The target was a sterol carrier protein from Roseobacteraceae.

Target sequence: MTKPTLEEMTAEMRKRVGEDSGFGHTVKFNFGDDGVIFIDAKNVPHVVSNEDNDAETIVNIKFGDFCKISDGSKDPTEAFMAGRMTIDGNVDAGWKLGSIIGPDRA

Starting antibody Fv, numbered sequentially along each chain: VH: EVQLLESGGRLVQPGGSLTLSCAASGFTFSSYVMSWLRQAPGKGLEWVSGIFRNEGTTYYAASVKGRFTISRDNSKNTLYLQMNSLTADDTAVYYCAKLRRTSFFQYSFDYWGQGTLVTVSS VL: DIQMTQSPSTLSASVGDRVNITCRASQSIVLALAWYQQKPGKAPKFLMYKVSNLHTGVPSRFSGSGSGTEFTLTISSLQPDDFATYYCQHSVLLSITFGQGTKVEIK

A model of the two together, with the target as the first chain:
């Protein structure tokens, strides 16, 4: 199993998010020591970077688990239930994460 | 064709115990979140319990937590509900259901069994 | 927990009528809402998801709409097969909530 680097995953997220995902919020995926992926999906065109900016919603998760959720091999609801993923800040925006990550991305 | 068949429903005295089974076929059972739901006579639908596919995480409605245990045996394509400390409020038709993920944190019940009746009465 | 309240509880209608069933959430919901149909003595059938997306095999006379706290299931021209009880359902993580049901009866 080949795990992407943070840079590779950031590029993939930029591709998935595109110019306008419809998400409408700012979100930061916090991987701890492995860094962050910050997404400004409040403005068009959307911005994706590794800068540790403040965001409306912060998703705390290990990078490896994030990659597994993104490729569909791990269930995001089970990860949240098991305490492997937590959501801080705007929790209502957290419910919309399917527009930018997970197995339901078209 | 997806098929779910519940069994084990019967008359039980208050305080009693009962195990329900659900035999699944027509889909890859181990790949799906599964649930039990129930419907008391003349009442609406109530979700009871669910069990996930990856780590087997279980979750329960407040009304049954601590009394009911959901489990699955993926090698037998079978879902179980162990029910303890039963009361009259547990009288219902119990349904086994397959879940479909409809959004990142949302599920809907796309296939249901025909149900098995549990009656808790003296 | 989000409470789902359906109205009306019972609706009398004739074949050919346009029928609207309302589901109201106790808080604004931005996530998908599902609908189910249940006939007496039968298990529920999955009808619709994401507010307006029909499940496979559901006739096009069924449609859904709404956002925020209010959602509507519409049957554009009621058929004999449509006399049933309808439930809305919302789930956020493990908070799985059904409306209390709307029974559609023949007038």
């Amino acid at each position: 199993m080949t795990k992407p680097t943070l840079e590779e995953m950031t590029a993939e997220m930029r591709k998935r998010v595109g110019e306008d995902s419809g998400f409408g919020h700012t979100v930061k995926f916090n991987f701890g020591d492995d860094g962050v992926i910050f997404i400004d999906a409040k403005n068009v065109p959307h911005v994706v970077s590794n800068e540790d900016n403040d965001a409306e919603t912060i998703v705390n998760i290990k990078f490896g688990d994030f990659c597994k959720i993104s490729d569909g091999s791990k269930d995001p609801t089970e990860a949240f239930m098991a305490g492997r993923m937590t959501i801080d800040g705007n929790v209502d925006a957290g419910w919309k994460l399917g527009s930018i990550i997970g197995p339901d991305r078209a | 064709e997806v098929q779910l068949l519940e069994s084990g429903g019967r008359l039980v005295q208050p305080g009693g115990s009962l195990t329900l089974s659900c035999a699944a076929s027509g889909f890859t059972f181990s790949s799906y979140v599964m649930s039990w739901l129930r419907q008391a006579p003349g009442k609406g639908l109530e979700w009871v319990s669910g069990i996930f596919r990856n780590e087997g995480t279980t979750y329960y409605a407040a009304s049954v937590k601590g009394r009911f245990t959901i489990s699955r045996d993926n090698s037998k394509n079978t879902l179980y509900l162990q029910m303890n400390s039963l009361t009259a409020d547990d009288t219902a038709v119990y349904y086994c259901a397959k879940l479909r993920r409809t959004s990142f944190f949302q599920y809907s019940f796309d296939y249901w069994g025909q149900g098995t009746l549990v009656t808790v009465s003296s | 927990d989000i409470q789902m309240t359906q109205s009306p509880s019972t609706l009398s209608a004739s074949v050919g009528d346009r029928v609207n069933i309302t589901c109201r959430a106790s808080q604004s919901i931005v996530l998908a809402l599902a609908w189910y149909q249940q006939k007496p003595g039968k298990a529920p059938k999955f009808l619709m998801y994401k507010v307006s997306n029909l499940h496979t095999g559901v006739p096009s006379r069924f449609s859904g709409s709404g956002s925020g706290t209010e959602f509507t299931l519409t049957i554009s021209s009621l058929q004999p097969d449509d006399f049933a009880t309808y439930y809305c359902q919302h789930s956020v993580l493990l908070s799985i909530t059904f409306g209390q049901g709307t029974k559609v009866e023949i007038k």

The structures and binding effects described here, however plausible, were computed and not measured.

## Candidate 1: VH N54S

The substitution VH N54S, in CDR-H2, left predicted binding about the same. Asparagine had hydrogen-bonded to the backbone of target S73 and D75 and rested against K74. The shorter serine kept only a main-chain hydrogen bond to target E78, suggesting that the other contacts were dispensable. The starting design remained the template for the next substitution.

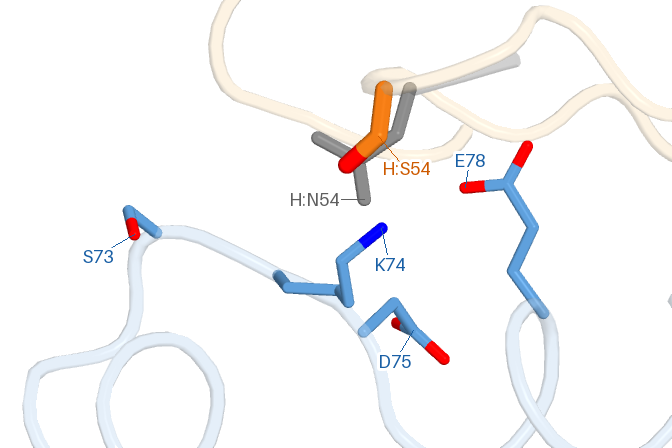
VH N54S beside target S73, K74, D75 and E78, with the old side chain gray, the new one orange and target residues blue. Dashes in these pictures mark polar contacts in a single prediction; the text counts only contacts that most of the models share.

## Candidate 2: VH Y59F and F105L

With VH Y59F and F105L, the antibody was predicted to bind more weakly. VH Y59 had touched target M81, while VH F105, in CDR-H3, lay against a largely hydrophobic patch including target P76, F80, M85, I87 and W95. Leucine may have covered that patch less well, but no reliable pose emerged to show it. Neither change was kept.

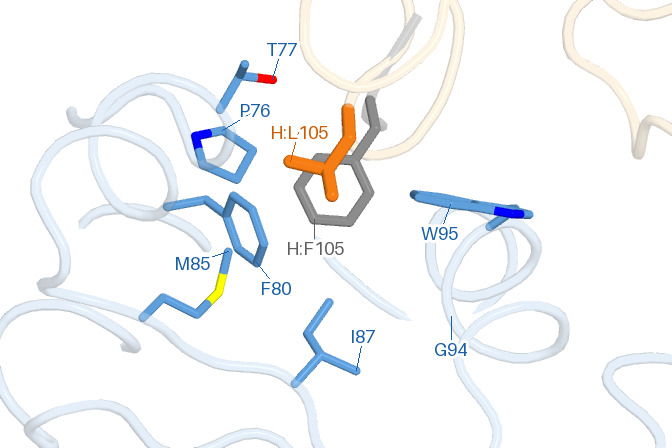
VH F105L with target P76, T77, F80, M85, I87 and W95.

## Candidate 3: VH Y107F and VL L94F

VH Y107F with VL L94F came out far behind in the prediction. The first removed the hydroxyl from a tyrosine that had hydrogen-bonded to target D75; the second enlarged a side chain touching target M81. Either could have been responsible, and the new complex could not be modelled with confidence. The template stood.

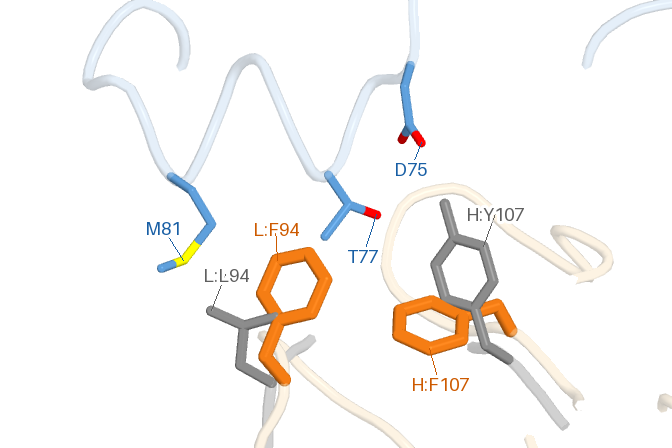
VH Y107F and VL L94F near target D75, T77 and M81.

## Candidate 4: VH R53P and F104W

Combining VH R53P and F104W gave a better predicted binder. At VH 104, tryptophan kept phenylalanine's contacts with target I69, P76, L97, G98 and I101, gave up M85 and a main-chain bond to T77, and reached the strand residue F29. The larger ring plausibly filled this hydrophobic pocket more deeply. VH R53 had only grazed the target and proline made no lasting contact, though an effect on loop shape remained possible. Both substitutions entered the template.

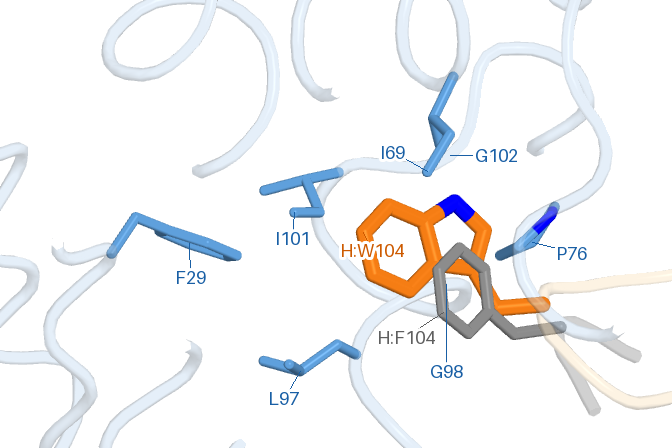
VH F104W among target F29, I69, P76, L97, G98 and I101.

## Candidate 5: VL V30L and K50F

The pair VL V30L and K50F was predicted to bind much more tightly. In CDR-L1, leucine extended valine's contact with target K96 to F23 and S99. In CDR-L2, lysine had scarcely reached target D104, whereas phenylalanine lay across G98, S99, G102 and P103. Glycines leave backbone exposed, which probably suited a flat ring.

VH R101 also gained hydrogen bonds to the backbone of target I69 and K74, while VH T57 lost its bonds to target E78. This candidate became the template.

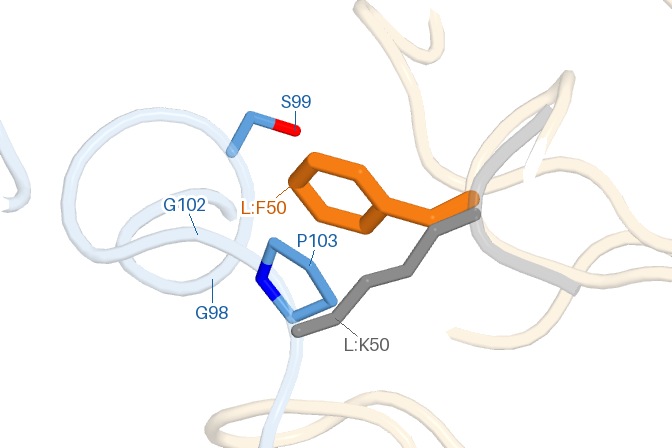
VL K50F with target G98, S99, G102 and P103, the old binder overlaid on the new pose.

## Candidate 6: VH Q106L and VL V92E

VH Q106L plus VL V92E came out ahead in the prediction. Leucine stayed against target G98 but lacked glutamine's hydrogen bond to S99. Glutamate, like valine, touched target W95. Nearby, VL L31 gained contact with target S99, and VL L94 replaced VL L93 against target W95. These small rearrangements did not clearly explain the gain. Both changes were carried forward.

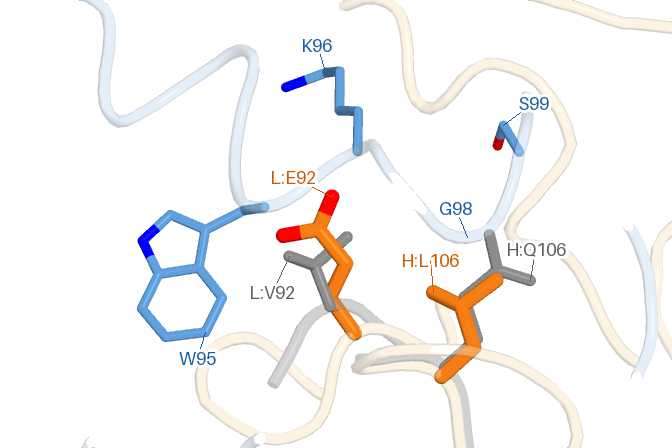
VH Q106L and VL V92E beside target W95, K96, G98 and S99.

## Candidate 7: VH F105L and VL L93I

Pairing VH F105L with VL L93I produced a much poorer predicted binder. Leucine at VH 105 touched target T77 and F80 but lost the ring's contacts with P76, M85, I87 and W95. Isoleucine at VL 93 kept target T77 and added M81. The lost hydrophobic packing was the likelier cause, consistent with candidate 2, although VH F105L was never tested alone. The pair was discarded.

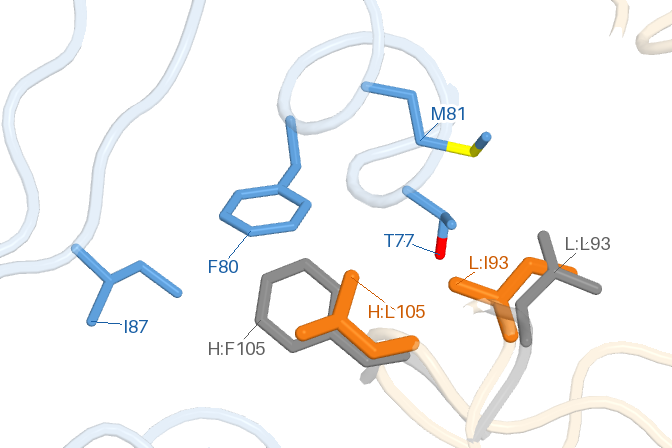
VH F105L and VL L93I with target T77, F80, M81 and I87, the old binder overlaid on the new pose.

## Candidate 8: VL A32H

On its own, VL A32H was predicted to bind far more weakly. Alanine had hardly touched target S99; histidine hydrogen-bonded to it and to the K96 backbone. However, VH S103 lost its hold on target G98, and VH F52 left target M81. The bulkier residue may have displaced neighbouring loops at a cost its new bonds could not repay. Alanine was retained.

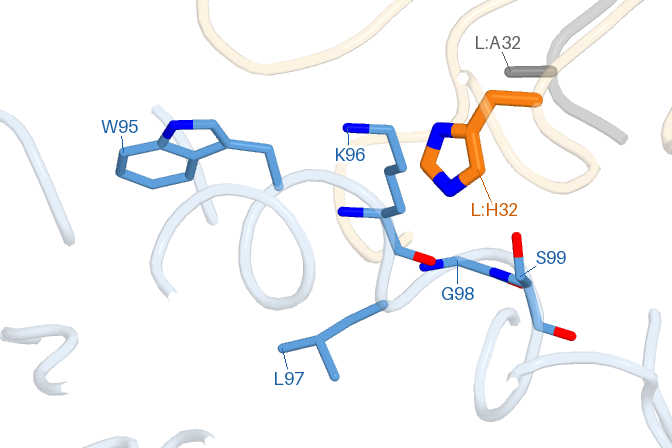
VL A32H next to target W95, K96, L97, G98 and S99.

## Candidate 9: VH L106F and VL F50P

The prediction put VH L106F with VL F50P far behind the template. Phenylalanine at VH 106 lost leucine's contact with target G98, and proline at VL 50 touched only target S99. VH R101 also lost its bonds to the backbone of target I69 and K74. Uncovering the target's G98–P103 stretch probably contributed. Neither substitution was adopted.

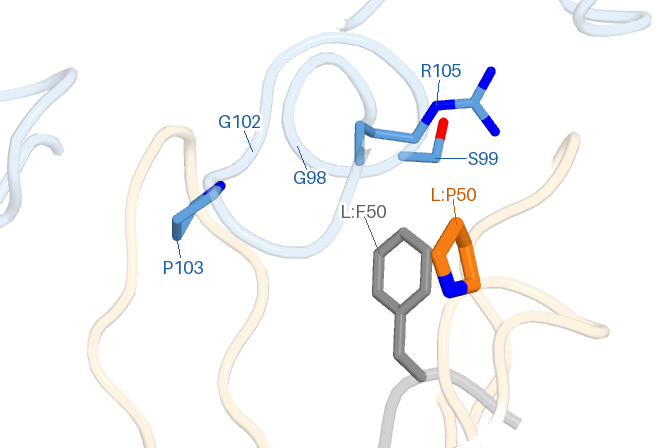
VL F50P with target G98, S99, G102 and P103.

## Candidate 10: VH W104V and VL F50V

The double substitution VH W104V and VL F50V was a far poorer predicted binder. It removed one ring from the pocket lined by target F29, F66, I69, P76 and I101, and another from the surface around target G102. Valine was presumably too short for one or both sites, though the pose was too uncertain to tell. The template was unchanged.

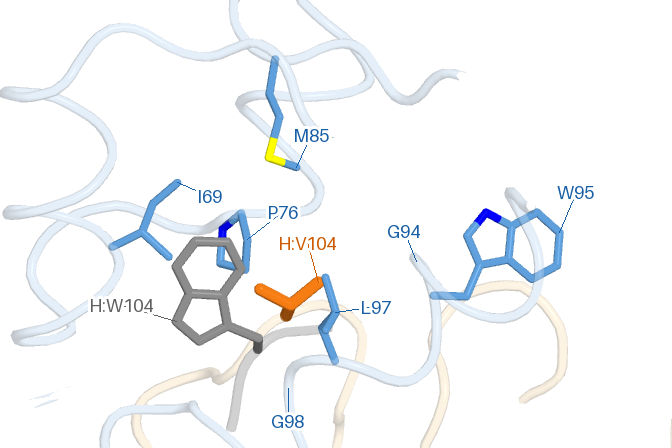
VH W104V with target I69, P76, M85, W95 and L97.

## Candidate 11: VH Y107F and VL L93F

VH Y107F together with VL L93F was predicted to bind more weakly. Without its hydroxyl, VH 107 still touched target T77 but no longer hydrogen-bonded to it or to D75. The new ring at VL 93 added target M81, while VH R101 lost its bonds to the target backbone. The missing polar contacts offered a likely explanation, and both changes were dropped.

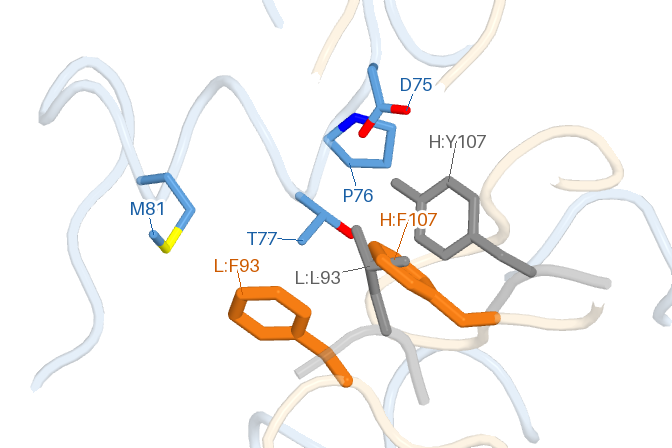
VH Y107F and VL L93F near target D75, P76, T77 and M81.

## Candidate 12: VH S103E

The single substitution VH S103E came out far behind in the prediction. Serine had sat against target G98, hydrogen-bonding to the backbone there and at G102. Glutamate is longer, cannot donate those bonds and would bring a negative charge near target D104. No dependable pose was available to distinguish these possible causes. Serine stayed.

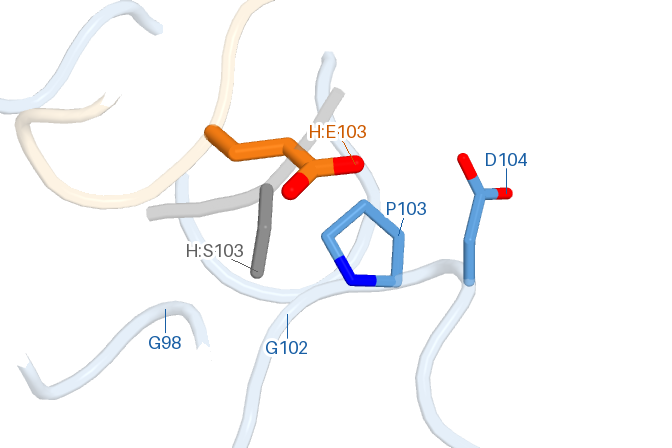
VH S103E beside target G98, G102, P103 and D104.

## Candidate 13: VL L30T and F50K

With VL L30T and F50K, the candidate was predicted to bind much more weakly. Neither polar replacement held a steady contact, leaving behind target F23 and K96 and the surface from G98 to P103. VH R101 and VH S103 lost bonds to the target backbone too. This mirrored candidate 5 and suggested that hydrophobic light-chain packing helped position CDR-H3. The template was kept.

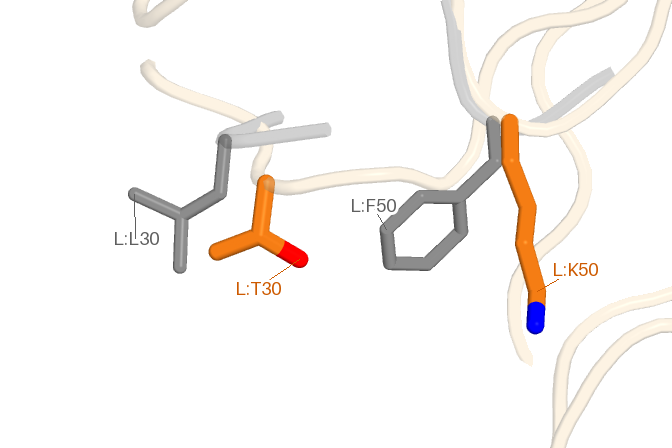
VL F50K and L30T, the old binder overlaid on the new pose, with no target residue near enough to be drawn.

## Candidate 14: VH W104F and VL F50L

VH W104F with VL F50L came out about level in the prediction. Phenylalanine at VH 104 lost target F29 and F66 but picked up M85, L97 and a main-chain bond with G98. Leucine at VL 50 kept target G102 and P103. Both sites apparently tolerated another sizeable hydrophobic residue, so tryptophan alone could not safely be credited for candidate 4. The template did not change.

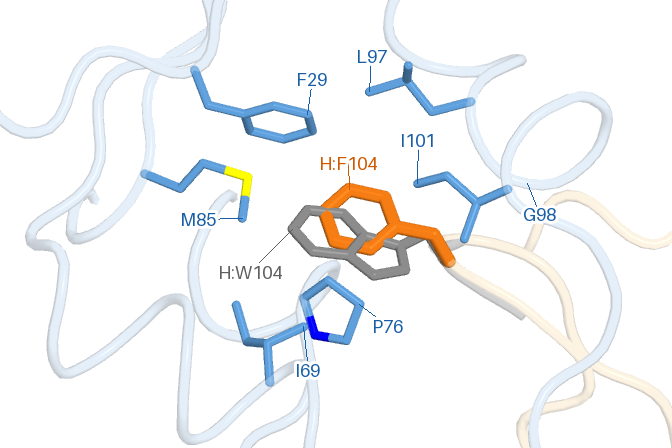
VH W104F among target F29, I69, P76, M85, L97, G98 and I101.

## Candidate 15: VL N53I

VL N53I made no appreciable difference to predicted binding. Isoleucine rested on target P103, which asparagine had only brushed. The added contact was perhaps too peripheral to matter, and it was not carried forward.

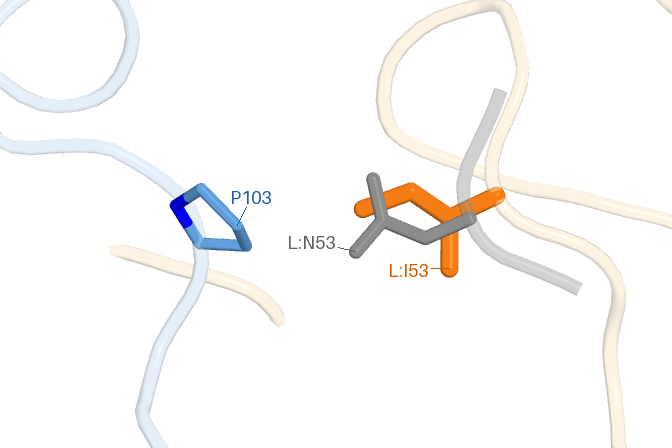
VL N53I beside target P103.

## Candidate 16: VH T57W

The substitution VH T57W gave a better predicted binder. Both residues touched target M81, but a broad indole ring could plausibly cover more of the methionine. VH N54 regained contact with target E78, and VL E92 formed a salt bridge with target K96, although that bridge had also appeared in poorer candidates. VH F52 lost contact with target D75 and M81. Tryptophan joined the template.

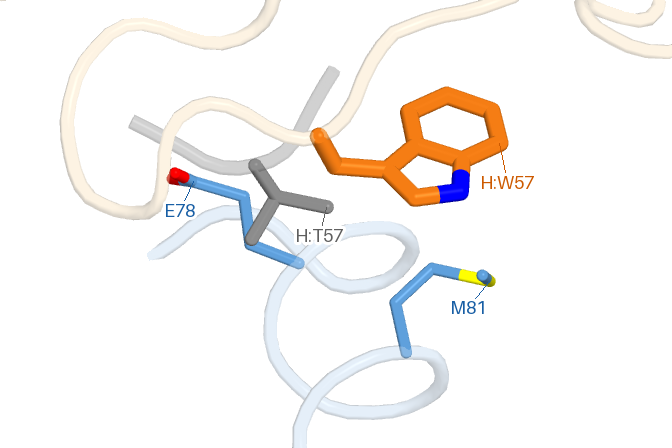
VH T57W with target E78 and M81.

## Candidate 17: VH Y107F and VL A32V

VH Y107F combined with VL A32V was predicted to bind far more weakly. The hydroxyl bonding to target D75 and T77 was removed, and a branched side chain was placed near target S99. Both changes echoed earlier losses, but without a trustworthy pose their effects could not be traced. Neither was kept.

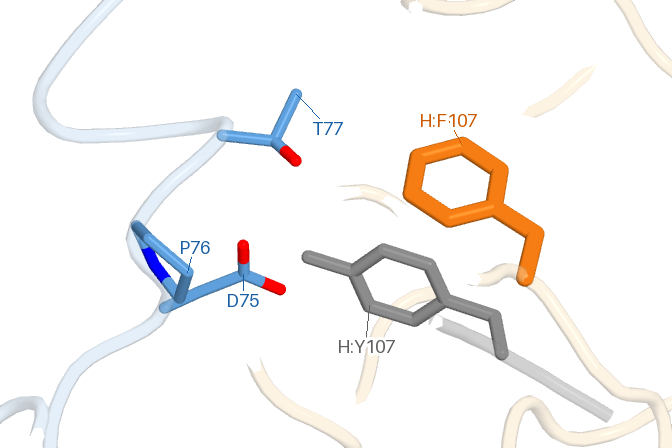
VH Y107F with target D75, P76 and T77.

## Final design

Candidate 16 was the best overall, carrying VH R53P, T57W, F104W and Q106L, and VL V30L, K50F and V92E. It was predicted to bind far more tightly than the starting design, with a confidently modelled interface.

Final sequence: VH: EVQLLESGGRLVQPGGSLTLSCAASGFTFSSYVMSWLRQAPGKGLEWVSGIFPNEGWTYYAASVKGRFTISRDNSKNTLYLQMNSLTADDTAVYYCAKLRRTSWFLYSFDYWGQGTLVTVSS VL: DIQMTQSPSTLSASVGDRVNITCRASQSILLALAWYQQKPGKAPKFLMYFVSNLHTGVPSRFSGSGSGTEFTLTISSLQPDDFATYYCQHSELLSITFGQGTKVEIK

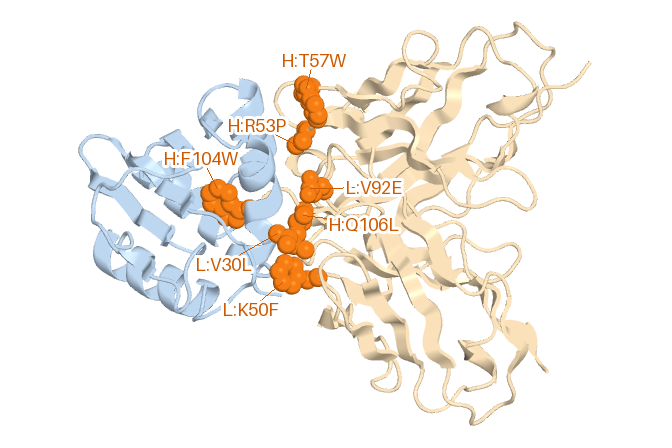
The whole final complex, with the target pale blue, the binder pale orange and side chains that differ from the start as orange spheres.

## What the predictions favored

The predictions favored aromatic residues at the tip of CDR-H3: tryptophan or phenylalanine at VH 104, in the pocket around target I69, P76 and I101, and phenylalanine at VH 105, against target M85, I87 and W95. Around them, VH S103 and VH R101 bonded to the target backbone, the arginine also paired with target D104, and the VH Y107 hydroxyl engaged target D75 and T77.

Hydrophobic cover was favored on either side: leucine at VL 30 by target F23, phenylalanine or leucine at VL 50 over target G102 and P103, and tryptophan at VH 57 on target M81.

The clearest changes to avoid were glutamate at VH 103 and histidine at VL 32, where small residues seemed to fit best. Candidates also fell behind with valine at VH 104, leucine at VH 105, phenylalanine at VH 107, or proline, valine or lysine at VL 50, though each of these was tested only alongside another substitution.